# Side-chain swaps in a minibinder against a Vibrio DUF3168 protein

The target is a DUF3168 domain-containing protein from Vibrio.

Target sequence: MIEILLANKLNDITTNNYPIKLPEKAIKPALVYTVINKNKHKHLDKSKHYTLTFQVNVFADSYKQAKLLQEQVEDAFDERDAVETINKQEYTLQSYVVNVVDLFSLNTNQIAIDIQVEYMIG

Starting binder sequence: NEPPEESEEEADYIARIYLMMAYNDPAYDKPGEKLEVVKMVMKHLLAYSDADIDRILTNMAKYDPEFAQLLREEWARLRQ

All structures and binding effects here are computed rather than measured, and they may be mistaken.

## Step 1: p.Tyr48Leu

Binder Tyr48, in a loop, rests against target Tyr18 and Pro23, and its backbone hydrogen-bonds to target Lys25. Incorporating p.Tyr48Leu is predicted to reduce affinity, so the starting design remains the parent, meaning the best design so far.

Leucine keeps the Pro23 contact and the backbone bond but loses target Tyr18. The salt bridge from binder Asp50 to target Lys25 also disappears. A smaller aliphatic group probably cannot cover the surface that the aromatic ring spans.

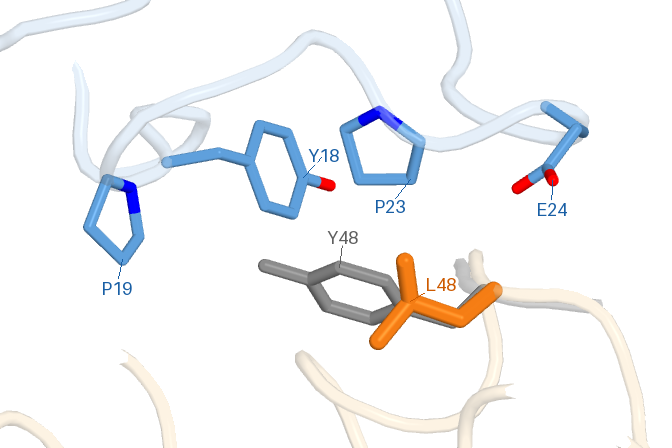
The p.Tyr48Leu swap, with the old side chain gray, the new one orange, and target Tyr18, Pro19, Pro23 and Glu24 blue. Each close-up shows one of several predicted models, with close polar atoms joined by dashes; some don't hold up in repeat predictions, and the text doesn't count them.

## Step 2: p.Ala47Lys and p.Asp50Thr

Binder Ala47, in helix 2, nestles among target Tyr18, Pro23 and Ala26 and shares a backbone hydrogen bond with target Lys25. Binder Asp50, in helix 3, pairs with that lysine's charge. Looking at these swaps, the predicted binding verdict is strongly unfavorable, and the parent stays.

The binder can no longer be placed reliably. Crowding at position 47 and a missing salt bridge are both plausible causes, but they cannot be separated.

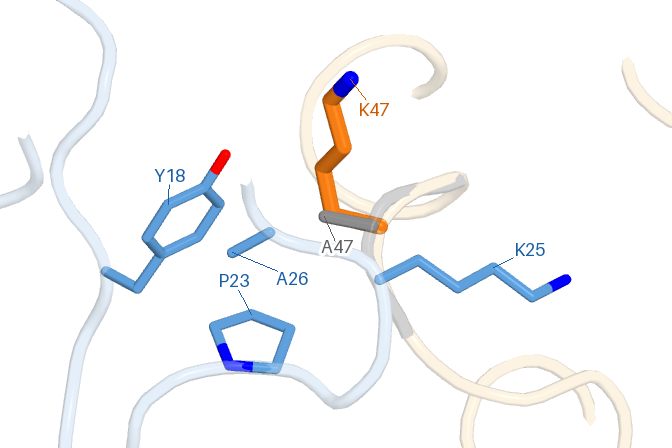
The p.Ala47Lys swap beside target Tyr18, Pro23, Lys25 and Ala26.

## Step 3: p.Ile17Phe and p.Ser49Tyr

Binder Ile17, in helix 1, touches target Met1, Glu3 and Pro19, while binder Ser49, in a loop, meets target Glu24. There is reason to expect that this pair makes binding much weaker. Neither swap is kept.

No dependable bound structure emerges. Either new ring might be too bulky for its site.

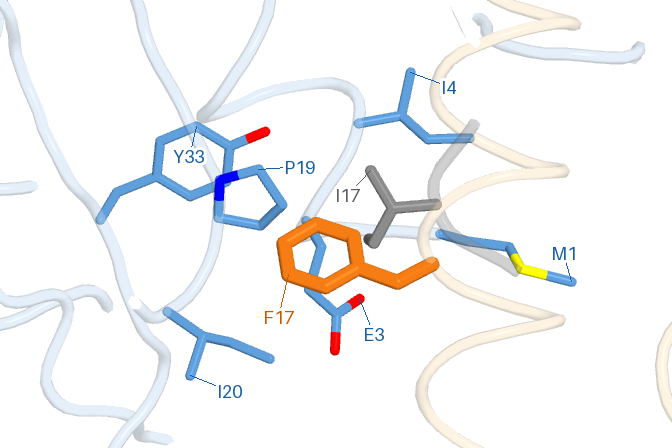
The p.Ile17Phe swap among target Met1, Glu3, Ile4, Pro19, Ile20 and Tyr33.

## Step 4: p.Pro26Ala and p.Leu46Lys

Binder Pro26 lies in a loop with no lasting target contact, and Leu46, in helix 2, only grazes target Lys25. Incorporating both swaps is predicted to leave affinity about the same, so the parent stands.

Ala26 remains uninvolved and Lys46 remains marginal, which probably explains the indifference.

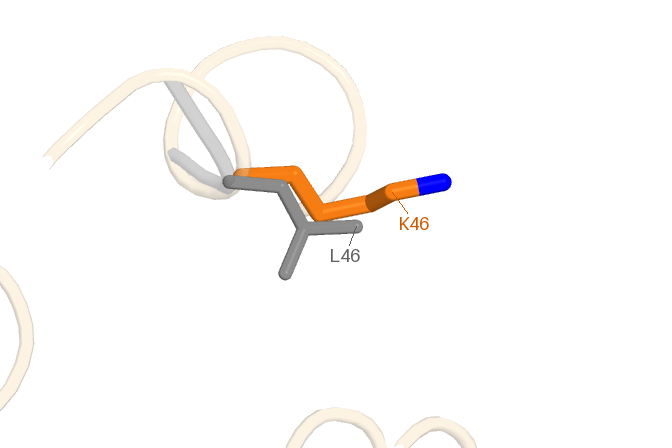
The p.Leu46Lys swap, with no target residue close enough to draw.

## Step 5: p.Tyr48Ile

Isoleucine replaces the binder's loop tyrosine that covers target Tyr18 and Pro23. Looking at p.Tyr48Ile, the computed verdict on binding is strongly unfavorable, and the parent keeps Tyr48.

The placement is too uncertain to assign contacts. Like leucine, isoleucine lacks the ring, and its branch next to the backbone may also suit this loop poorly.

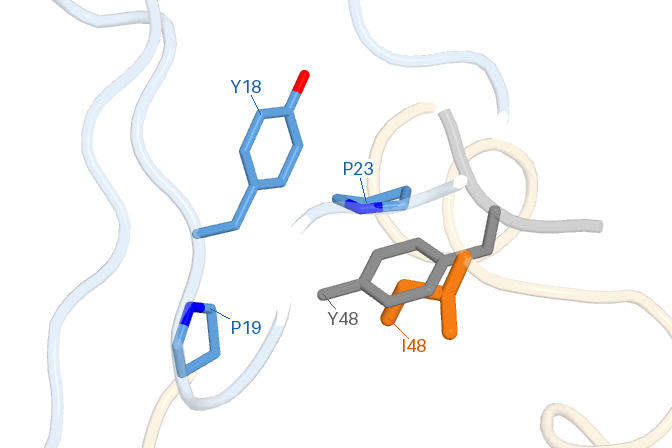
The p.Tyr48Ile swap near target Tyr18, Pro19 and Pro23.

## Step 6: p.Ala47His

The methyl group of binder Ala47 sits among target Tyr18, Pro23 and Ala26. There is reason to expect that p.Ala47His makes binding weaker, so it is set aside.

Histidine retains these contacts and adds a hydrogen bond to target Tyr18, but binder Tyr48 loses its backbone bond to target Lys25. Making room for the ring may cost more than the new bond returns.

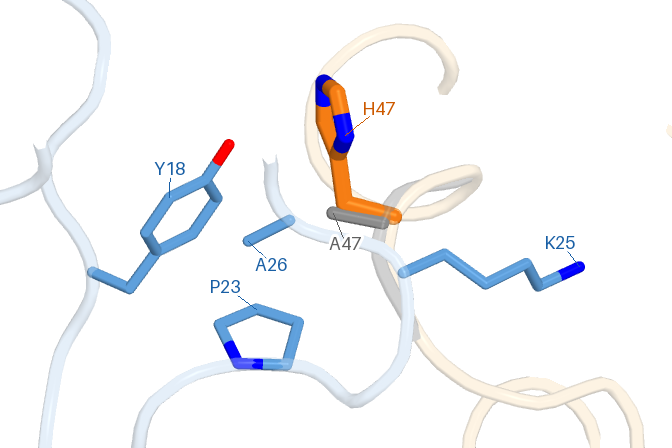
The p.Ala47His swap with target Tyr18, Pro23, Lys25 and Ala26.

## Step 7: p.Leu46Pro

Binder Leu46 sits late in helix 2, just brushing target Lys25. Incorporating p.Leu46Pro is not expected to alter affinity appreciably, and the parent is unchanged.

Proline is equally peripheral, although the links from binder Tyr13 to target Glu3 and from binder Asp50 to target Lys25 drop out. Proline often disrupts helices, but may be tolerated this near a helix end.

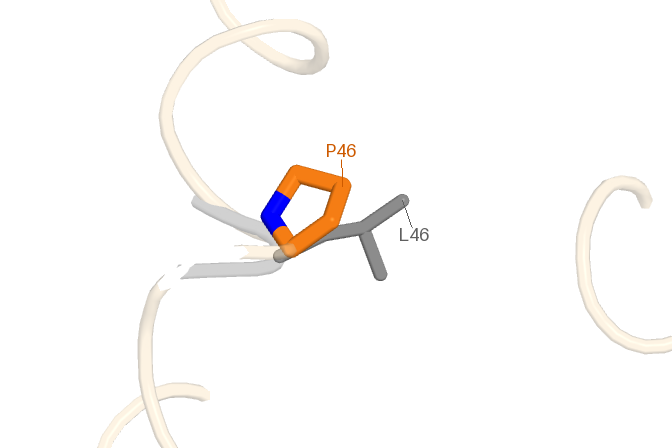
The p.Leu46Pro swap, with no target residue in drawing range.

## Step 8: p.His44Lys

Binder His44, in helix 2, hydrogen-bonds to the backbone of target Thr15. Looking at p.His44Lys, the predicted binding verdict is favorable, and this variant becomes the parent.

Lysine bonds to the backbones of both target Thr15 and Asn17 and lies against target Tyr18. Its flexible chain probably brings the charged amine to backbone carbonyls while its methylene groups meet the aromatic ring.

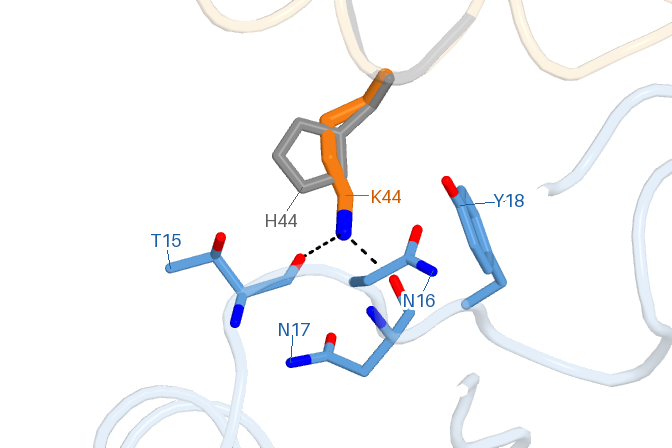
The p.His44Lys swap alongside target Thr15, Asn16, Asn17 and Tyr18.

## Step 9: p.Ile14Val and p.Asp52Leu

Binder Ile14, in helix 1, touches target Pro19, and binder Asp52, in helix 3, forms a salt bridge with target Lys21. There is reason to expect that these swaps weaken binding, and both are dropped.

Valine still reaches Pro19, whereas leucine finds no stable partner. The loss could reflect less hydrophobic surface, the missing charge pair, or both.

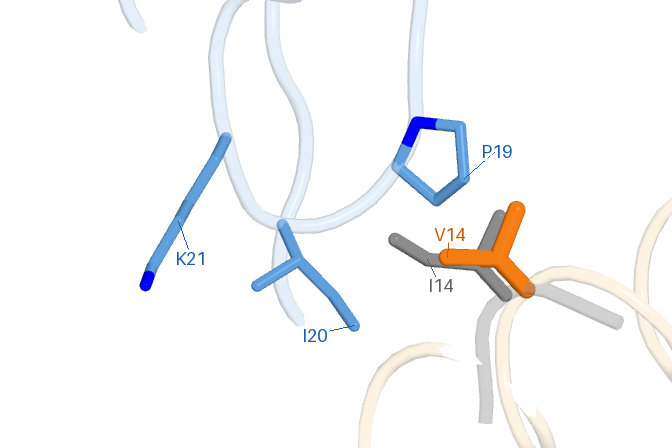
The p.Ile14Val swap near target Pro19, Ile20 and Lys21.

## Step 10: p.Asp52Glu

This swap lengthens binder Asp52, the partner of target Lys21, by a methylene group. Incorporating p.Asp52Glu is predicted to leave affinity essentially unchanged, so the parent keeps aspartate.

Glutamate preserves the salt bridge, probably because the flexible lysine can meet either acid.

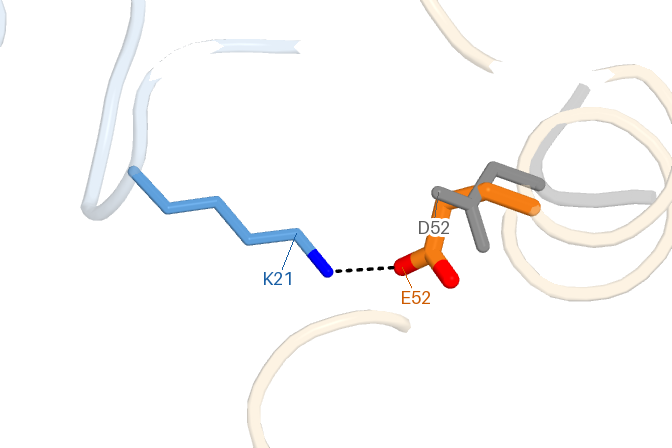
The p.Asp52Glu swap with target Lys21.

## Step 11: p.Glu10Arg and p.Ala47Ser

Binder Glu10, in helix 1, touches target Ile20 and pairs with target Lys21. Binder Ala47 occupies the niche formed by target Tyr18, Pro23 and Ala26. For these swaps, the modelled binding verdict is unfavorable, and the parent stays.

Arginine keeps the Ile20 contact but loses the salt bridge. Serine adds a hydrogen bond to target Tyr18 and a backbone bond to target Ala26. Charge reversal near Lys21 may be costly, as may stripping water from the serine hydroxyl.

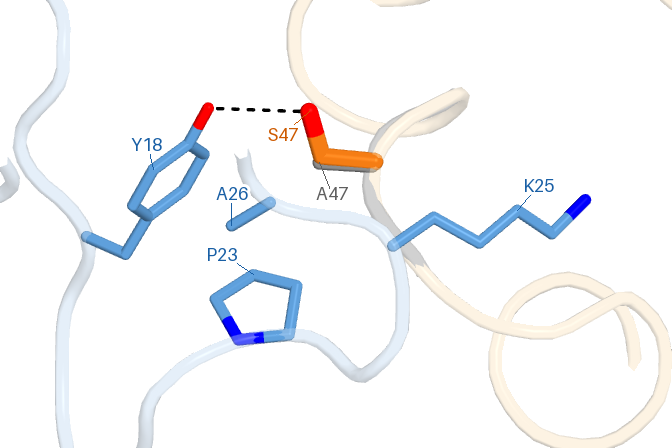
The p.Ala47Ser swap among target Tyr18, Pro23, Lys25 and Ala26.

## Step 12: p.Met20Glu and p.Tyr23Arg

In binder helix 1, Met20 leans on target Met1 and Ile4, while Tyr23 has no persistent target contact. There is reason to expect that these swaps make binding stronger, and both enter the parent.

Binder Glu20 keeps methionine's contacts and adds hydrogen bonds to target Asn87 and the Met1 backbone. Binder Arg23 only skims Asn87. Nearby, binder Tyr13, Arg16 and Asn24 settle against target Glu3, Met1 and Ile86, respectively. The new polar bonds are a plausible explanation, but neither swap is tested alone.

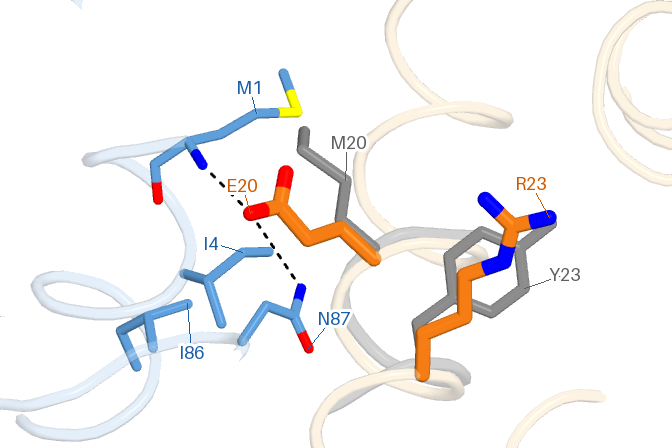
The p.Met20Glu and p.Tyr23Arg swaps with target Met1, Ile4, Ile86 and Asn87.

## Step 13: p.Leu46Glu

An acid replaces binder Leu46, which has only glancing contact with target Lys25. Incorporating p.Leu46Glu is expected to make little difference to affinity, and it is not carried forward.

Glutamate forms no salt bridge with the lysine. Opposite charges presumably help little unless the geometry brings them together.

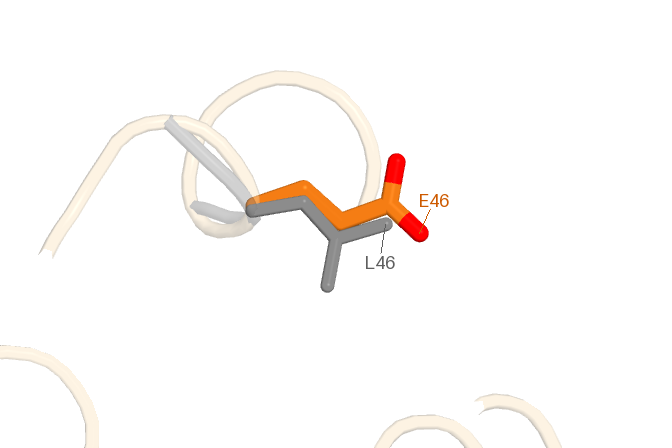
The p.Leu46Glu swap, with no target residue near enough to show.

## Step 14: p.Glu2Thr

Glu2, in the binder's N-terminal loop, has no regular partner on the target. Looking at p.Glu2Thr, the predicted binding verdict is neutral, so the parent stands.

Threonine is likewise unengaged, which fits the result. Binder Arg16 and Ile17 lose touch with target Met1 and Glu3, respectively, at no evident cost.

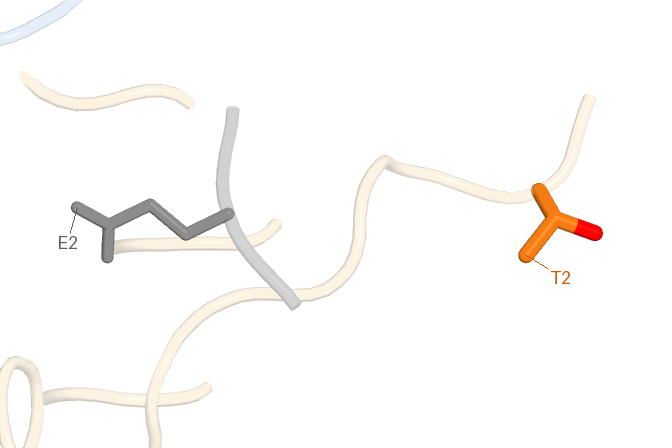
The p.Glu2Thr swap, with the old binder overlaid on the new pose and no target residue close enough to draw.

## Step 15: p.Arg23Tyr and p.Ala47Pro

Binder Arg23, at the fringe of target Asn87, reverts to tyrosine, and proline replaces binder Ala47 against target Tyr18, Pro23 and Ala26. There is reason to expect weaker binding from this pair, and the parent is retained.

Tyr23 makes no lasting contact, and Pro47 keeps alanine's partners. However, binder Lys44 leaves target Tyr18, and binder Glu20 and Asn24 lose hydrogen bonds to target Met1 and Asn87, respectively. The binder may sit differently, though either swap could be responsible.

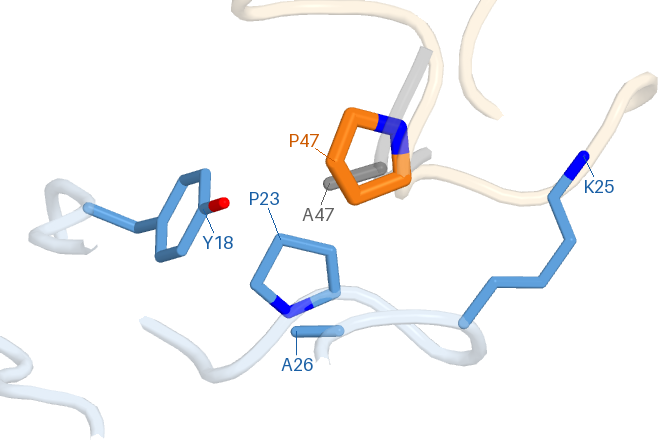
The p.Ala47Pro swap beside target Tyr18, Pro23, Lys25 and Ala26.

## Step 16: p.Glu6Tyr

Binder Glu6, in the N-terminal loop, makes no sustained contact with the target. Incorporating p.Glu6Tyr is predicted to boost affinity, and the variant becomes the parent.

Tyrosine lies against target Lys21 and hydrogen-bonds to its backbone, while the backbone of binder Glu5 also bonds to that lysine. This added foothold apparently outweighs losing binder Asp52's salt bridge and bringing binder Glu2 and Glu5 near the like charge of target Glu24.

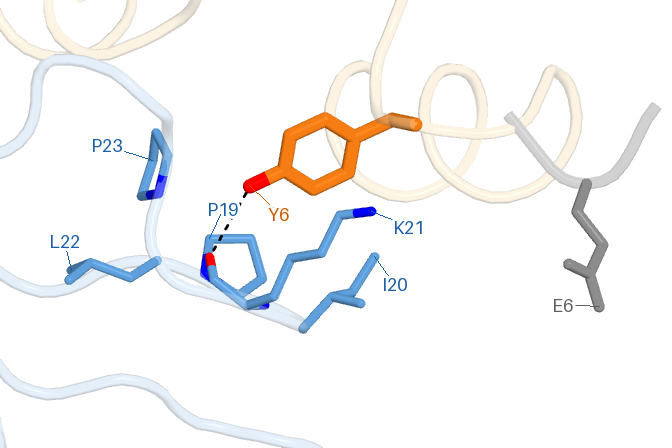
The p.Glu6Tyr swap near target Pro19 through Pro23, with the old binder overlaid on the new pose.

## Step 17: p.Glu10Leu and p.Lys44Asn

In this parent, binder Glu10 touches target Ile20, while binder Lys44 bonds to target Thr15 and Asn17 and rests on target Tyr18. For these swaps, the computed binding verdict is strongly unfavorable. Neither is kept.

Leucine maintains the Ile20 contact, but asparagine retains only the bond to the Thr15 backbone. Binder Glu5, Ile14 and Ile17 also lose contacts. Asparagine's shorter reach is a likely factor, consistent with step 8, although removing the acid at position 10 may contribute.

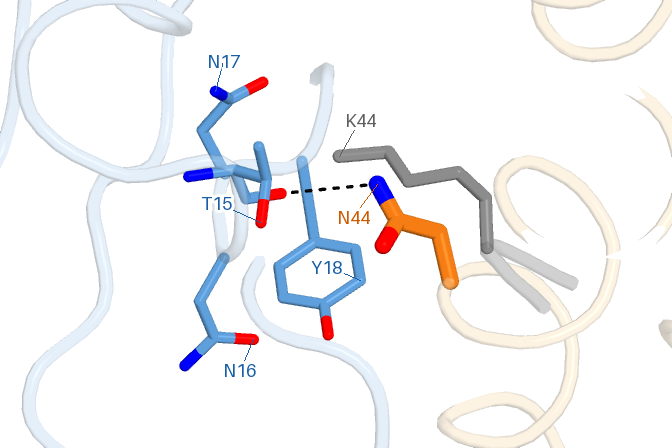
The p.Lys44Asn swap with target Thr15, Asn16, Asn17 and Tyr18.

## Step 18: p.Met21Leu

Binder Met21, in helix 1, touches target Ile4. There is reason to expect that p.Met21Leu makes binding neither stronger nor weaker, so methionine stays.

Leucine reaches both target Ile4 and Ala7. Either hydrophobic side chain seems adequate here, and the extra contact brings no clear gain.

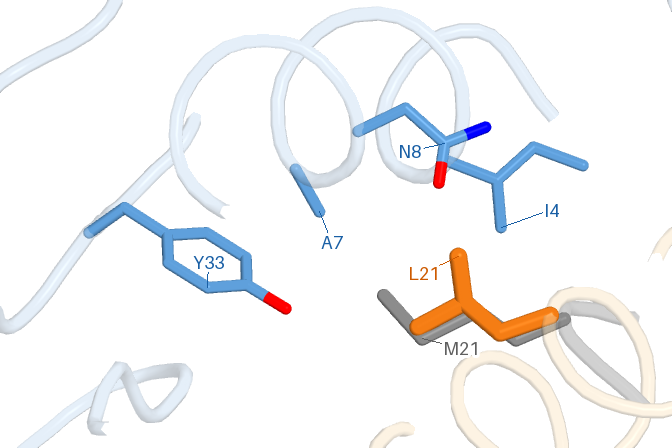
The p.Met21Leu swap near target Ile4, Ala7, Asn8 and Tyr33.

## Step 19: p.Tyr48Leu

The swap from step 1 is applied to the current parent, whose Tyr48 still covers target Tyr18 and Pro23. Incorporating p.Tyr48Leu is again predicted to reduce affinity, and tyrosine is retained.

Leucine touches Pro23 and gains a backbone bond to target Lys25, but both it and binder Lys44 lose target Tyr18. Binder Asp50's salt bridge also breaks. Similar losses in two backgrounds suggest that the ring supports this whole patch.

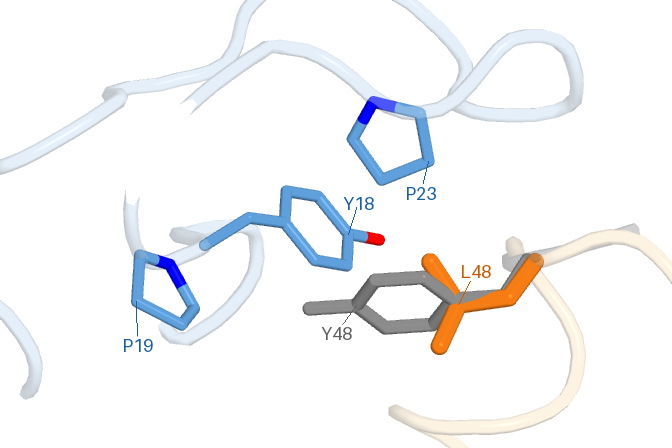
The p.Tyr48Leu swap beside target Tyr18, Pro19 and Pro23.

## The resulting design

The best design overall is the parent from step 16, carrying p.Glu6Tyr, p.Met20Glu, p.Tyr23Arg and p.His44Lys. It is predicted to bind far better than the start, and its interface is modelled with confidence.

Final binder sequence: NEPPEYSEEEADYIARIYLEMARNDPAYDKPGEKLEVVKMVMKKLLAYSDADIDRILTNMAKYDPEFAQLLREEWARLRQ

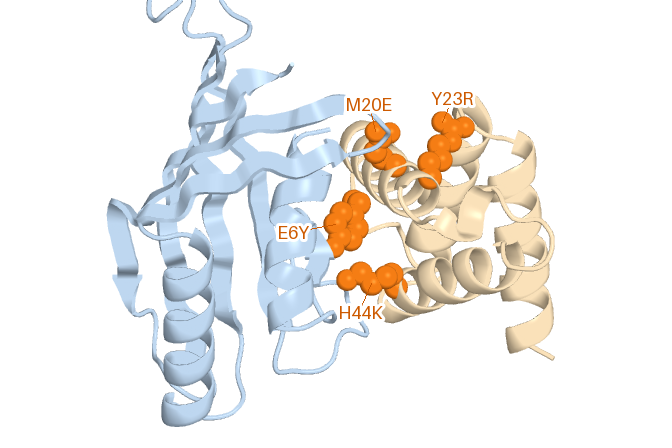
The whole final complex, with the target pale blue, the binder pale orange, and side chains that differ from the start as orange spheres.

## What this target wants from a binder

Around target Tyr18 and Pro23, the predictions favor an aromatic tyrosine at binder position 48 and a small alanine at 47. Beside them, they prefer a long hydrogen-bond donor, lysine, at 44 to reach the backbone of target Thr15 and Asn17. Binder Asp50 complements target Lys25, and a tyrosine at binder position 6 extends the interface along target Lys21.

Helix 1 supplies a largely hydrophobic face, with binder Tyr13, Ile14 and Ile17 covering target Glu3, Pro19 and Ile20. Further along, the predictions favor binder Glu20 together with Arg23 near target Met1 and Asn87, and accept methionine or leucine at binder position 21. Binder positions 2, 26 and 46 tolerate the swaps tried, and 52 accepts either acid.

The predictions argue against leucine or isoleucine at binder position 48 and histidine at 47. Every other variant that enlarges residue 47 also fares worse, as do those with phenylalanine at 17, asparagine at 44, or no acid at 10, 50 or 52. Those warnings are less certain because each comes from paired swaps.